Mutating a nanobody against HPr

The target is the PTS HPr component (phosphorylation site) from Bacillota.

Target sequence: MVKRNIVLGNVANVQEFNRICGHMDFDVDLAQGKYLVDAKSIMGIFSLDMEKPLELCANTNDEALIDEKFKAFIQ

Starting nanobody, numbered sequentially along the chain: QVQLQESGGGLVQPGSSLRLSCAASGFTFDDYPMHWVRQAPGKGPEWVSSISGSGSRTNYATSVKGRFSISRDNPSKTLYLQMNSLRPEDSAVYYCARYEPREIGSPSGNKEYRGQGTQVTVSS

Predicted starting complex, target first:
């Protein structure tokens, strides 16, 4: 599992982030505090606080893919 | 039981307005953010708008921002979507939805609730 700290900040970034997640062949979750949401569900993403850091949790071992695809959001 | 029932769809010309309603029951409506999603034939679901439980925060997809307005009336347990300047690409079945995130350590998964939908068709 690959984990990275990310910030989305606004709706345009959320929509782009969610689009990228939808093209991944593996599960992607976002964690914030006690909550874990499916990052492929945009409603799930909007149940979290977009202005604060989130933890990306990708069910893969491919760190290079995650760093490439999610570069714009990674802290 | 969570129940959501959408209404207010119809066949309209481009540039028209429609107001969608969603009657909610079976849960404490005020406690939950609510969403509108839409699905055109042969396409996957597309998020349209979200509103916080109190109604104080709203978010819109970039494709509808400035044309659509989400609101809620918590005493009547009703969610609304005002759609102005409608375009043919807005044609879809519109659903109101509630999403329940999973708590870490809970055996329960994420839950999505939506109604049967209301058809909006924008055609000349």
């Amino acid at each position: 599992m690959v984990k990275r700290n990310i910030v989305l900040g606004n709706v345009a970034n959320v929509q782009e982030f969610n689009r990228i997640c939808g093209h991944m062949d593996f599960d992607v979750d976002l964690a914030q505090g006690k909550y874990l949401v499916d990052a492929k569900s945009i409603m799930g993403i909007f149940s979290l606080d977009m202005e604060k850091p989130l933890e990306l949790c990708a069910n893969t071992n491919d760190e290079a893919l995650i760093d490439e695809k999610f570069k714009a959001f990674i802290q | 039981q969570v129940q959501l029932q959408e209404s207010g769809g119809g066949l309209v010309q481009p540039g028209s307005s429609l107001r969608l309603s969603c009657a909610a029951s079976g849960f404490t409506f005020d406690d939950y953010p609510m969403h509108w999603v839409r699905q055109a034939p042969g396409k996957g679901p597309e998020w349209v708008s979200s509103i916080s439980g109190s109604g104080s925060r709203t978010n819109y997809a970039t494709s509808v921002k400035g044309r659509f307005s989400i609101s809620r009336d918590n005493p009547s347990k009703t969610l609304y979507l005002q759609m102005n300047s409608l375009r043919p690409e807005d044609s879809a079945v519109y659903y109101c939805a509630r999403y329940e995130p999973r708590e870490i350590g809970s055996p329960s998964g994420n839950k999505e609730y939506r109604g049967q939908g209301t058809q909006v068709t924008v055609s000349s």

All structures and binding effects here are computed estimates that experiments would have to confirm.

1. Problem: Imagine that the template (the best design so far, here the starting nanobody) gains H35I in CDR1 and E103Q in CDR3. How does its affinity compare? Solution: Predicted affinity is lower. In the template, H35 rests against target M43 and F46, while E103 touches target Y35 and forms a salt bridge with target K34. The variant cannot be placed reliably on the target, so its contacts are unknown, and neither mutation can be blamed alone.

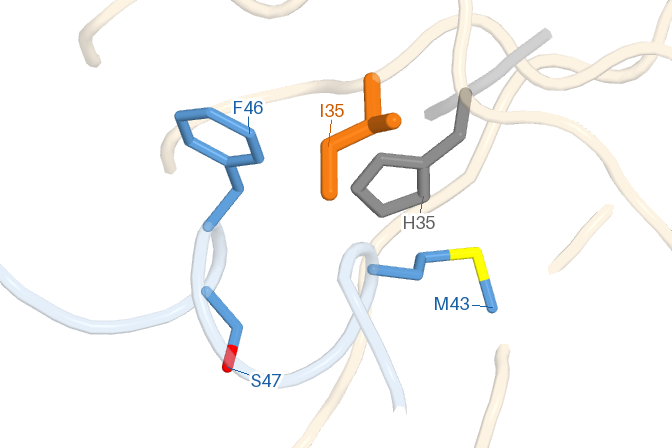
H35I beside target M43, F46 and S47, with the old side chain gray, the new one orange and target residues blue. Only one of the repeated predictions is pictured each time, with dashes for its possible hydrogen bonds; the text counts only contacts that most of the models share.

2. Problem: What does N59Y in CDR2 do to binding? Solution: It enhances predicted binding and joins the template. Tyrosine keeps the asparagine's contacts with target V11 and F46 and also reaches M50, while binder Y99 gains contact with target S47. An aromatic ring plausibly covers this hydrophobic patch better than a small amide does.

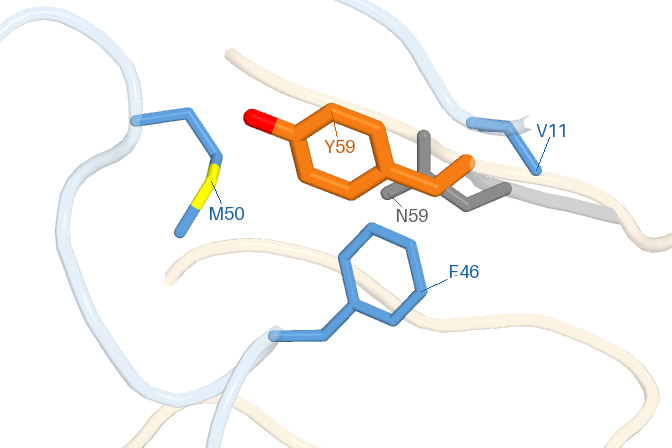
N59Y with target V11, F46 and M50.

3. Problem: You need a binder at least as good as the template. Does R57N in CDR2 clear that bar? Solution: Yes, it is predicted to match the template, which stays unchanged. The arginine's salt bridge to target E51 disappears, asparagine finds no lasting partner, and binder Y99 leaves target S47. The bridge apparently adds little, as is common for charge pairs exposed to water.

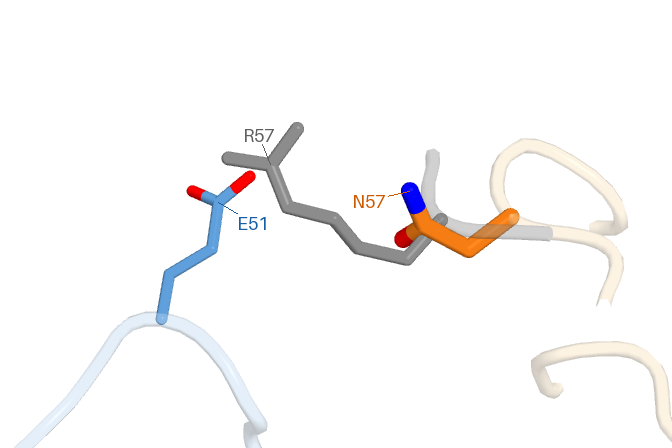
R57N with target E51.

4. Problem: Is the CDR2 pair S54K and R57I favourable for binding? Solution: It is predicted to be neutral and is not kept. Neither serine nor lysine at binder position 54 steadily touches the target. Isoleucine at 57 gives up the salt bridge to target E51, again suggesting that this bridge is dispensable.

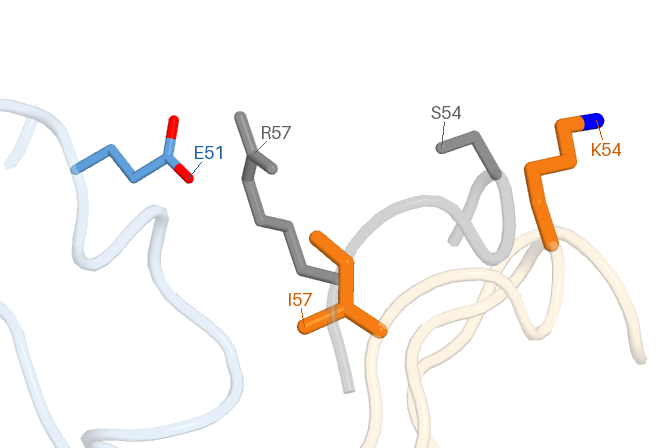
R57I and S54K with target E51.

5. Problem: After Y59N in CDR2 and P107S in CDR3, does binding go down? Solution: Yes, predicted binding falls. Binder residue 59 loses target M50, binder P33 and H35 lose target S47, and binder S50 loses target F46. Position 107 has no stable contact before or after, so undoing the earlier tyrosine gain is the likelier cause.

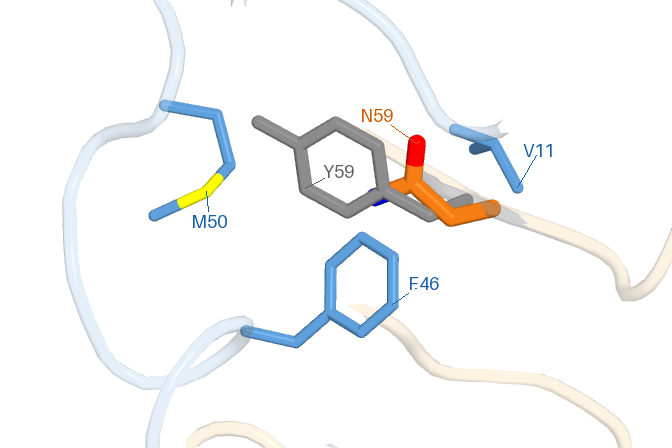
Y59N with target V11, F46 and M50.

6. Problem: Imagine a variant differing from the template only by Y59W in CDR2 and R102V in CDR3. How does its affinity compare? Solution: Computed affinity is lower. Tryptophan touches target V11 and F46 but misses M50, and CDR1 loses contacts with target F46 and S47. V102 retains the backbone hydrogen bond to target L36. The larger ring may unsettle its neighbours, but this variant cannot separate the two mutations.

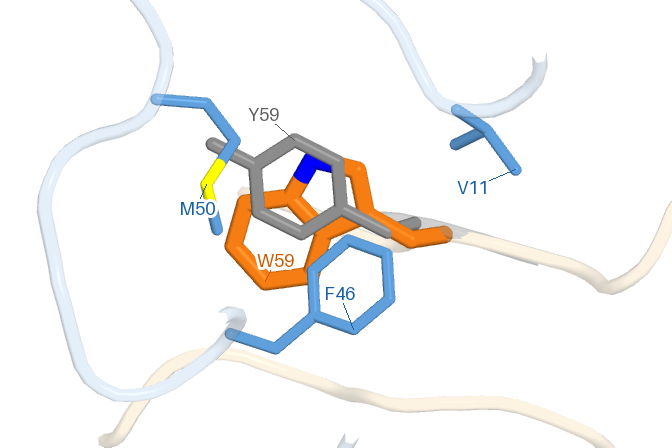
Y59W with target V11, F46 and M50.

7. Problem: What effect does P101K in CDR3 have on binding? Solution: It improves modelled binding and joins N59Y in the template. Lysine lies against target Y35 and V37, as proline does, and extends to S47. Its long, flexible side chain may supply useful reach, and removing proline may also let the loop backbone settle more comfortably.

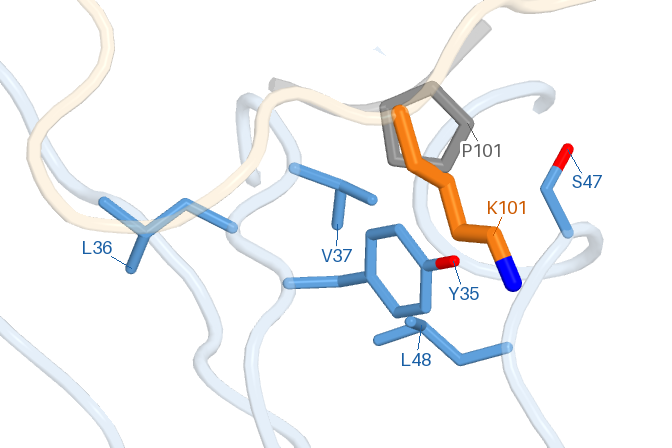
P101K with target Y35, V37 and S47.

8. Problem: Is a variant with Y59V in CDR2 at least as good as the template? Solution: No, it is predicted to fall far short. Both side chains touch target V11 and F46, but with valine, binder P33 and H35 lose target S47 and binder S50 loses target F46. New CDR3 contacts do not compensate. The short, branched side chain probably fails to support the surrounding interface.

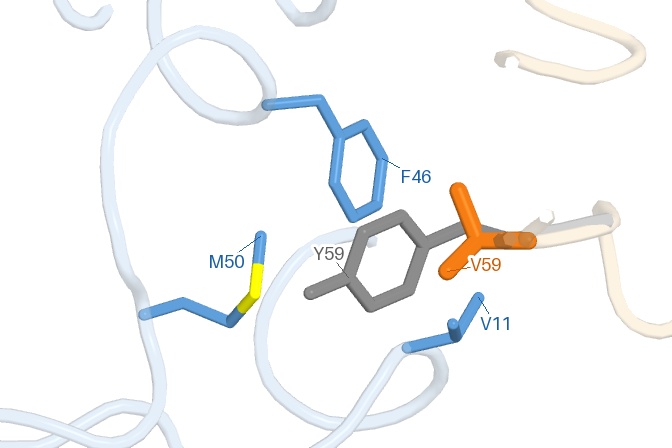
Y59V with target V11, F46 and M50.

9. Problem: Could R102V in CDR3 be called a favourable mutation? Solution: No, the prediction is unfavourable. Valine preserves both the packing and the backbone hydrogen bond with target L36, but cannot replace the arginine's salt bridge to target D29. Among other shifts, binder I104 trades target L36 for Y35. The lost charge pair is a likely cause, and R102V may also have contributed to the decline in variant 6.

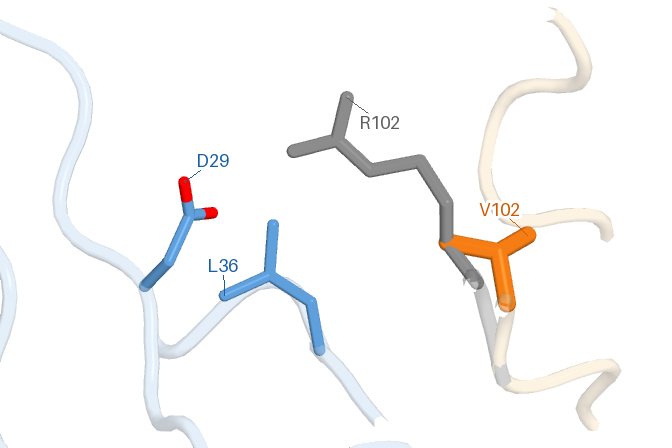
R102V with target D29 and L36.

10. Problem: Does binding drop after Y59N alone in CDR2? Solution: Yes, it is expected to drop. Asparagine still touches target V11 and F46, but binder R102 loses its bridge to target D29 and binder I104 loses target L36. Tyrosine has no steady contact with target M50 in this template, so its advantage seems to go beyond reaching that residue.

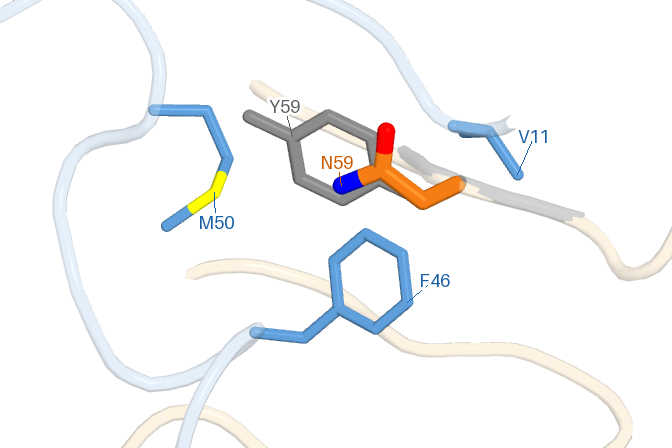
Y59N beside target V11, F46 and M50.

11. Problem: Suppose CDR3 carries R102F and E103Q. How does affinity compare with the template's? Solution: Predicted affinity is lower. The salt bridges to target D29 and K34 both vanish. F102 keeps only its backbone hydrogen bond to target L36, and Q103 still touches target K34 but leaves Y35. Charge pairing probably matters along this stretch, though each mutation's share is unknown.

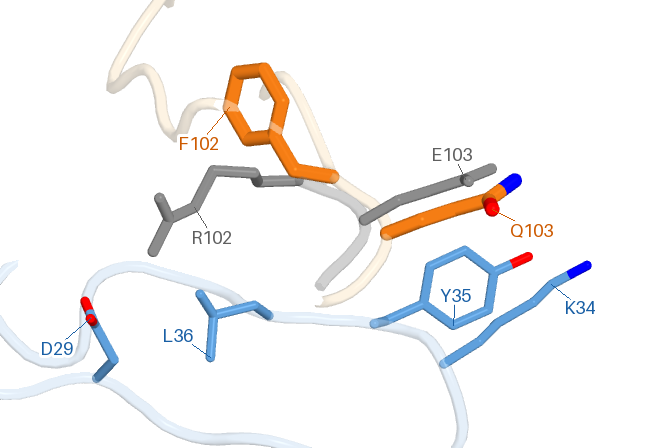
R102F and E103Q with target D29, K34, Y35 and L36.

12. Problem: What do R57I in CDR2 and K101P in CDR3 do to binding? Solution: They impair predicted binding. Isoleucine only grazes target E51, with no salt bridge. Proline keeps target Y35 but loses V37 and S47, and binder N110 loses its hydrogen bond to the target L36 backbone. Variants 4 and 7 point to proline as the likelier cause.

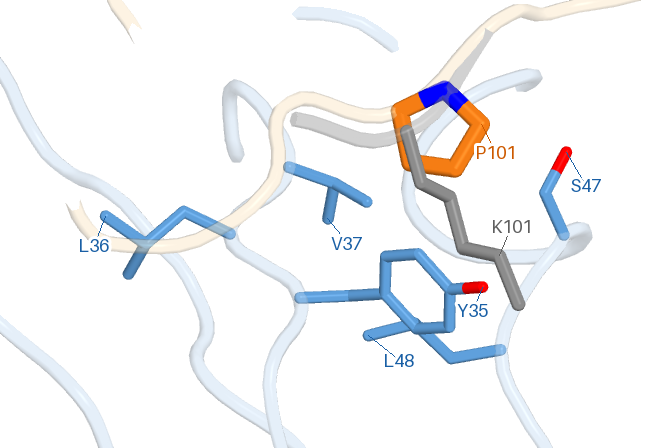
K101P with target Y35, V37 and S47.

13. Problem: A replacement must at least equal the template. Does K101L in CDR3 qualify? Solution: No, its computed binding falls short. Leucine keeps the contacts with target Y35, V37 and S47 and adds L48. However, binder Y99 loses target S47 and its hydrogen bond to the target D38 backbone. Extra hydrophobic contact may not repay the disturbance to a neighbour.

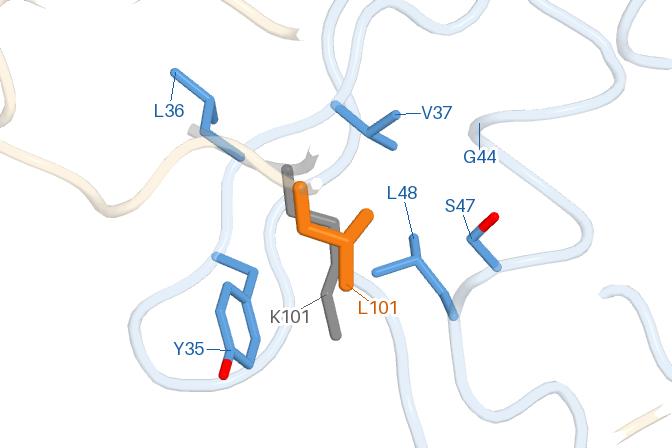
K101L with target Y35, V37, S47 and L48.

14. Problem: Does Y99T in CDR3 favour binding? Solution: No, it is modelled as unfavourable. Tyrosine spans target V37, M43, G44 and S47 and hydrogen-bonds to the D38 backbone. Threonine manages only contact with M43 and a hydrogen bond to S47, while binder H35 loses target F46 and S47. This site appears to need the ring's breadth and reach, which a hydroxyl on a short side chain cannot replace.

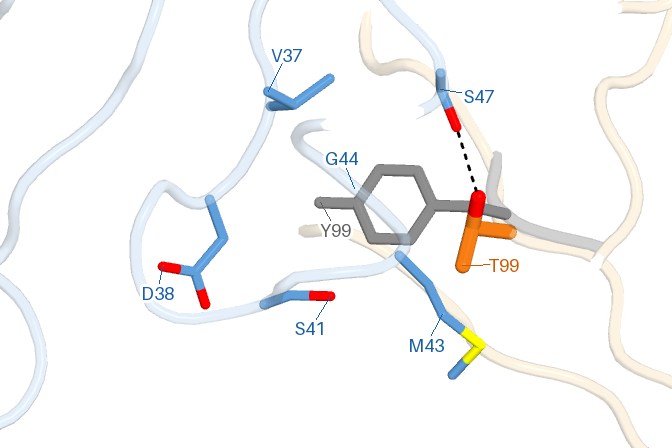
Y99T with target V37, D38, M43, G44 and S47.

15. Problem: After R57W in CDR2, does binding weaken? Solution: Yes, it is predicted to weaken. Tryptophan lies against target D49 and E51, without the arginine's salt bridge to E51. Losing that bridge is tolerated in variants 3 and 4, so the penalty more plausibly comes from pressing a bulky, largely nonpolar ring against acidic groups that prefer water.

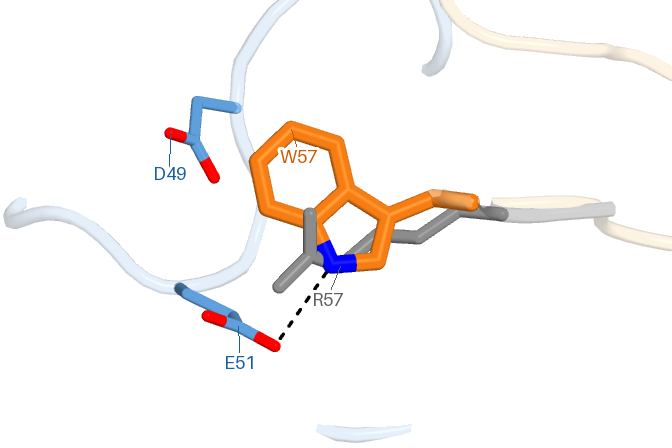
R57W with target D49 and E51.

16. Problem: Picture the template with N110V and E112R in CDR3. How does affinity compare? Solution: Modelled affinity is lower. N110 touches target V37 and hydrogen-bonds to the backbone of L36 and D38, while E112 hydrogen-bonds to target S41 and touches M43. Neither replacement holds a steady contact, and binder R102 loses target D29. Valine's side chain cannot hydrogen-bond and arginine reverses the charge, so either could be responsible.

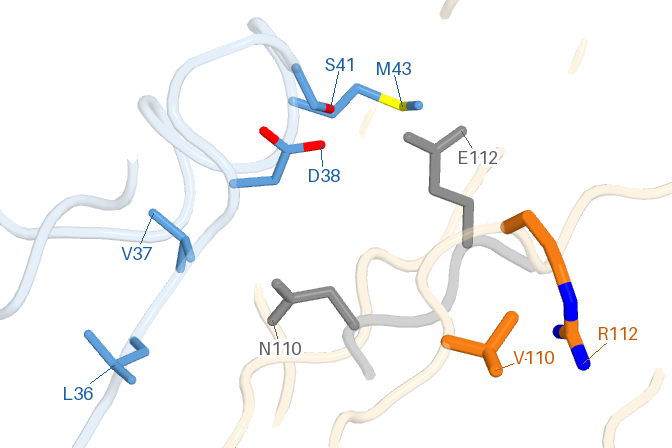
N110V and E112R with target L36, V37, D38, S41 and M43.

17. Problem: How do S52N in CDR2 and I104K in CDR3 affect binding? Solution: They enhance predicted binding, and both enter the template. Lysine keeps the isoleucine's backbone pairing with target K34 and its packing against K34 and L36, and adds a hydrogen bond to the target G33 backbone. That bond may explain the gain. Binder residue 52 has no lasting target contact in either form, but an indirect contribution cannot be excluded.

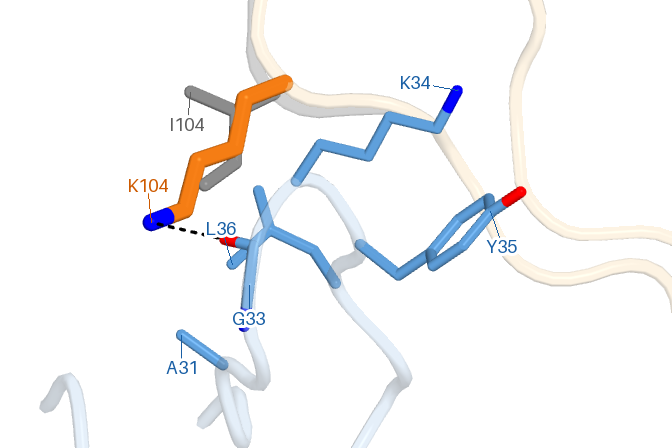
I104K with target G33, K34 and L36.

18. Problem: Does a variant with G109K in CDR3 meet the standard set by the template? Solution: Yes, its predicted binding is about equal, and the template stays as it is. Neither glycine nor lysine engages the target steadily, so the added charge probably has nothing to act on.

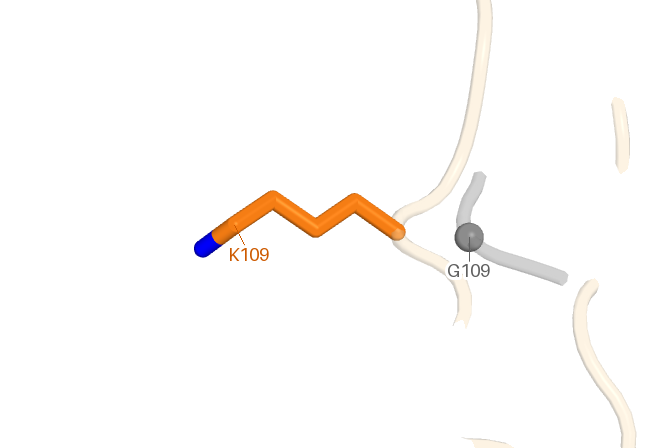
G109K, with no target residue near enough to be drawn.

The best design overall carries S52N, N59Y, P101K and I104K. It is predicted to bind far better than the starting nanobody, with moderate confidence in the modelled interface.

Final sequence: QVQLQESGGGLVQPGSSLRLSCAASGFTFDDYPMHWVRQAPGKGPEWVSSINGSGSRTYYATSVKGRFSISRDNPSKTLYLQMNSLRPEDSAVYYCARYEKREKGSPSGNKEYRGQGTQVTVSS

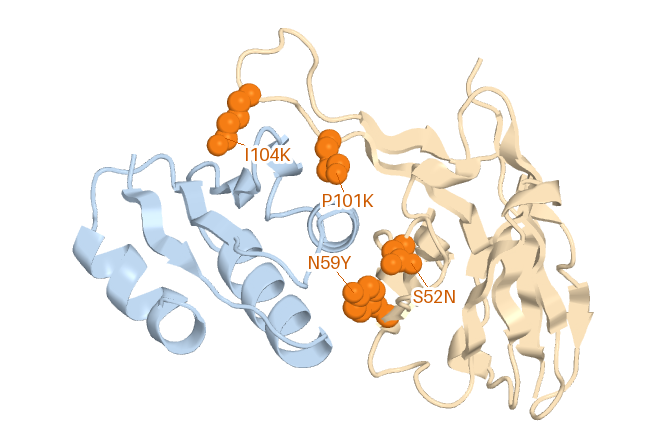
The final complex, with the target pale blue, the binder pale orange and the side chains that differ from the start as orange spheres.

The predictions favour a binder that covers the target's hydrophobic surface around V11, M43 and F46. Tyrosine is the preferred residue tried at binder positions 59 and 99, flanked by binder H35 and the framework's V37 and W47. Along target residues G33 to D38, they favour a CDR3 that combines backbone pairing with long, charged side chains: K101 reaching target S47, R102 pairing with target D29 and, on evidence from paired mutations only, E103 pairing with target K34 and K104 bonding to target G33. Polar N110 and E112 also seem worth keeping, though they are tested only together.

Binder positions 54 and 109 appear to tolerate lysine, and position 57 can give up its salt bridge. The predictions disfavour tryptophan at 57, proline or leucine at 101, loss of the positive charge at 102, and smaller side chains at 59 or 99, above all valine at 59.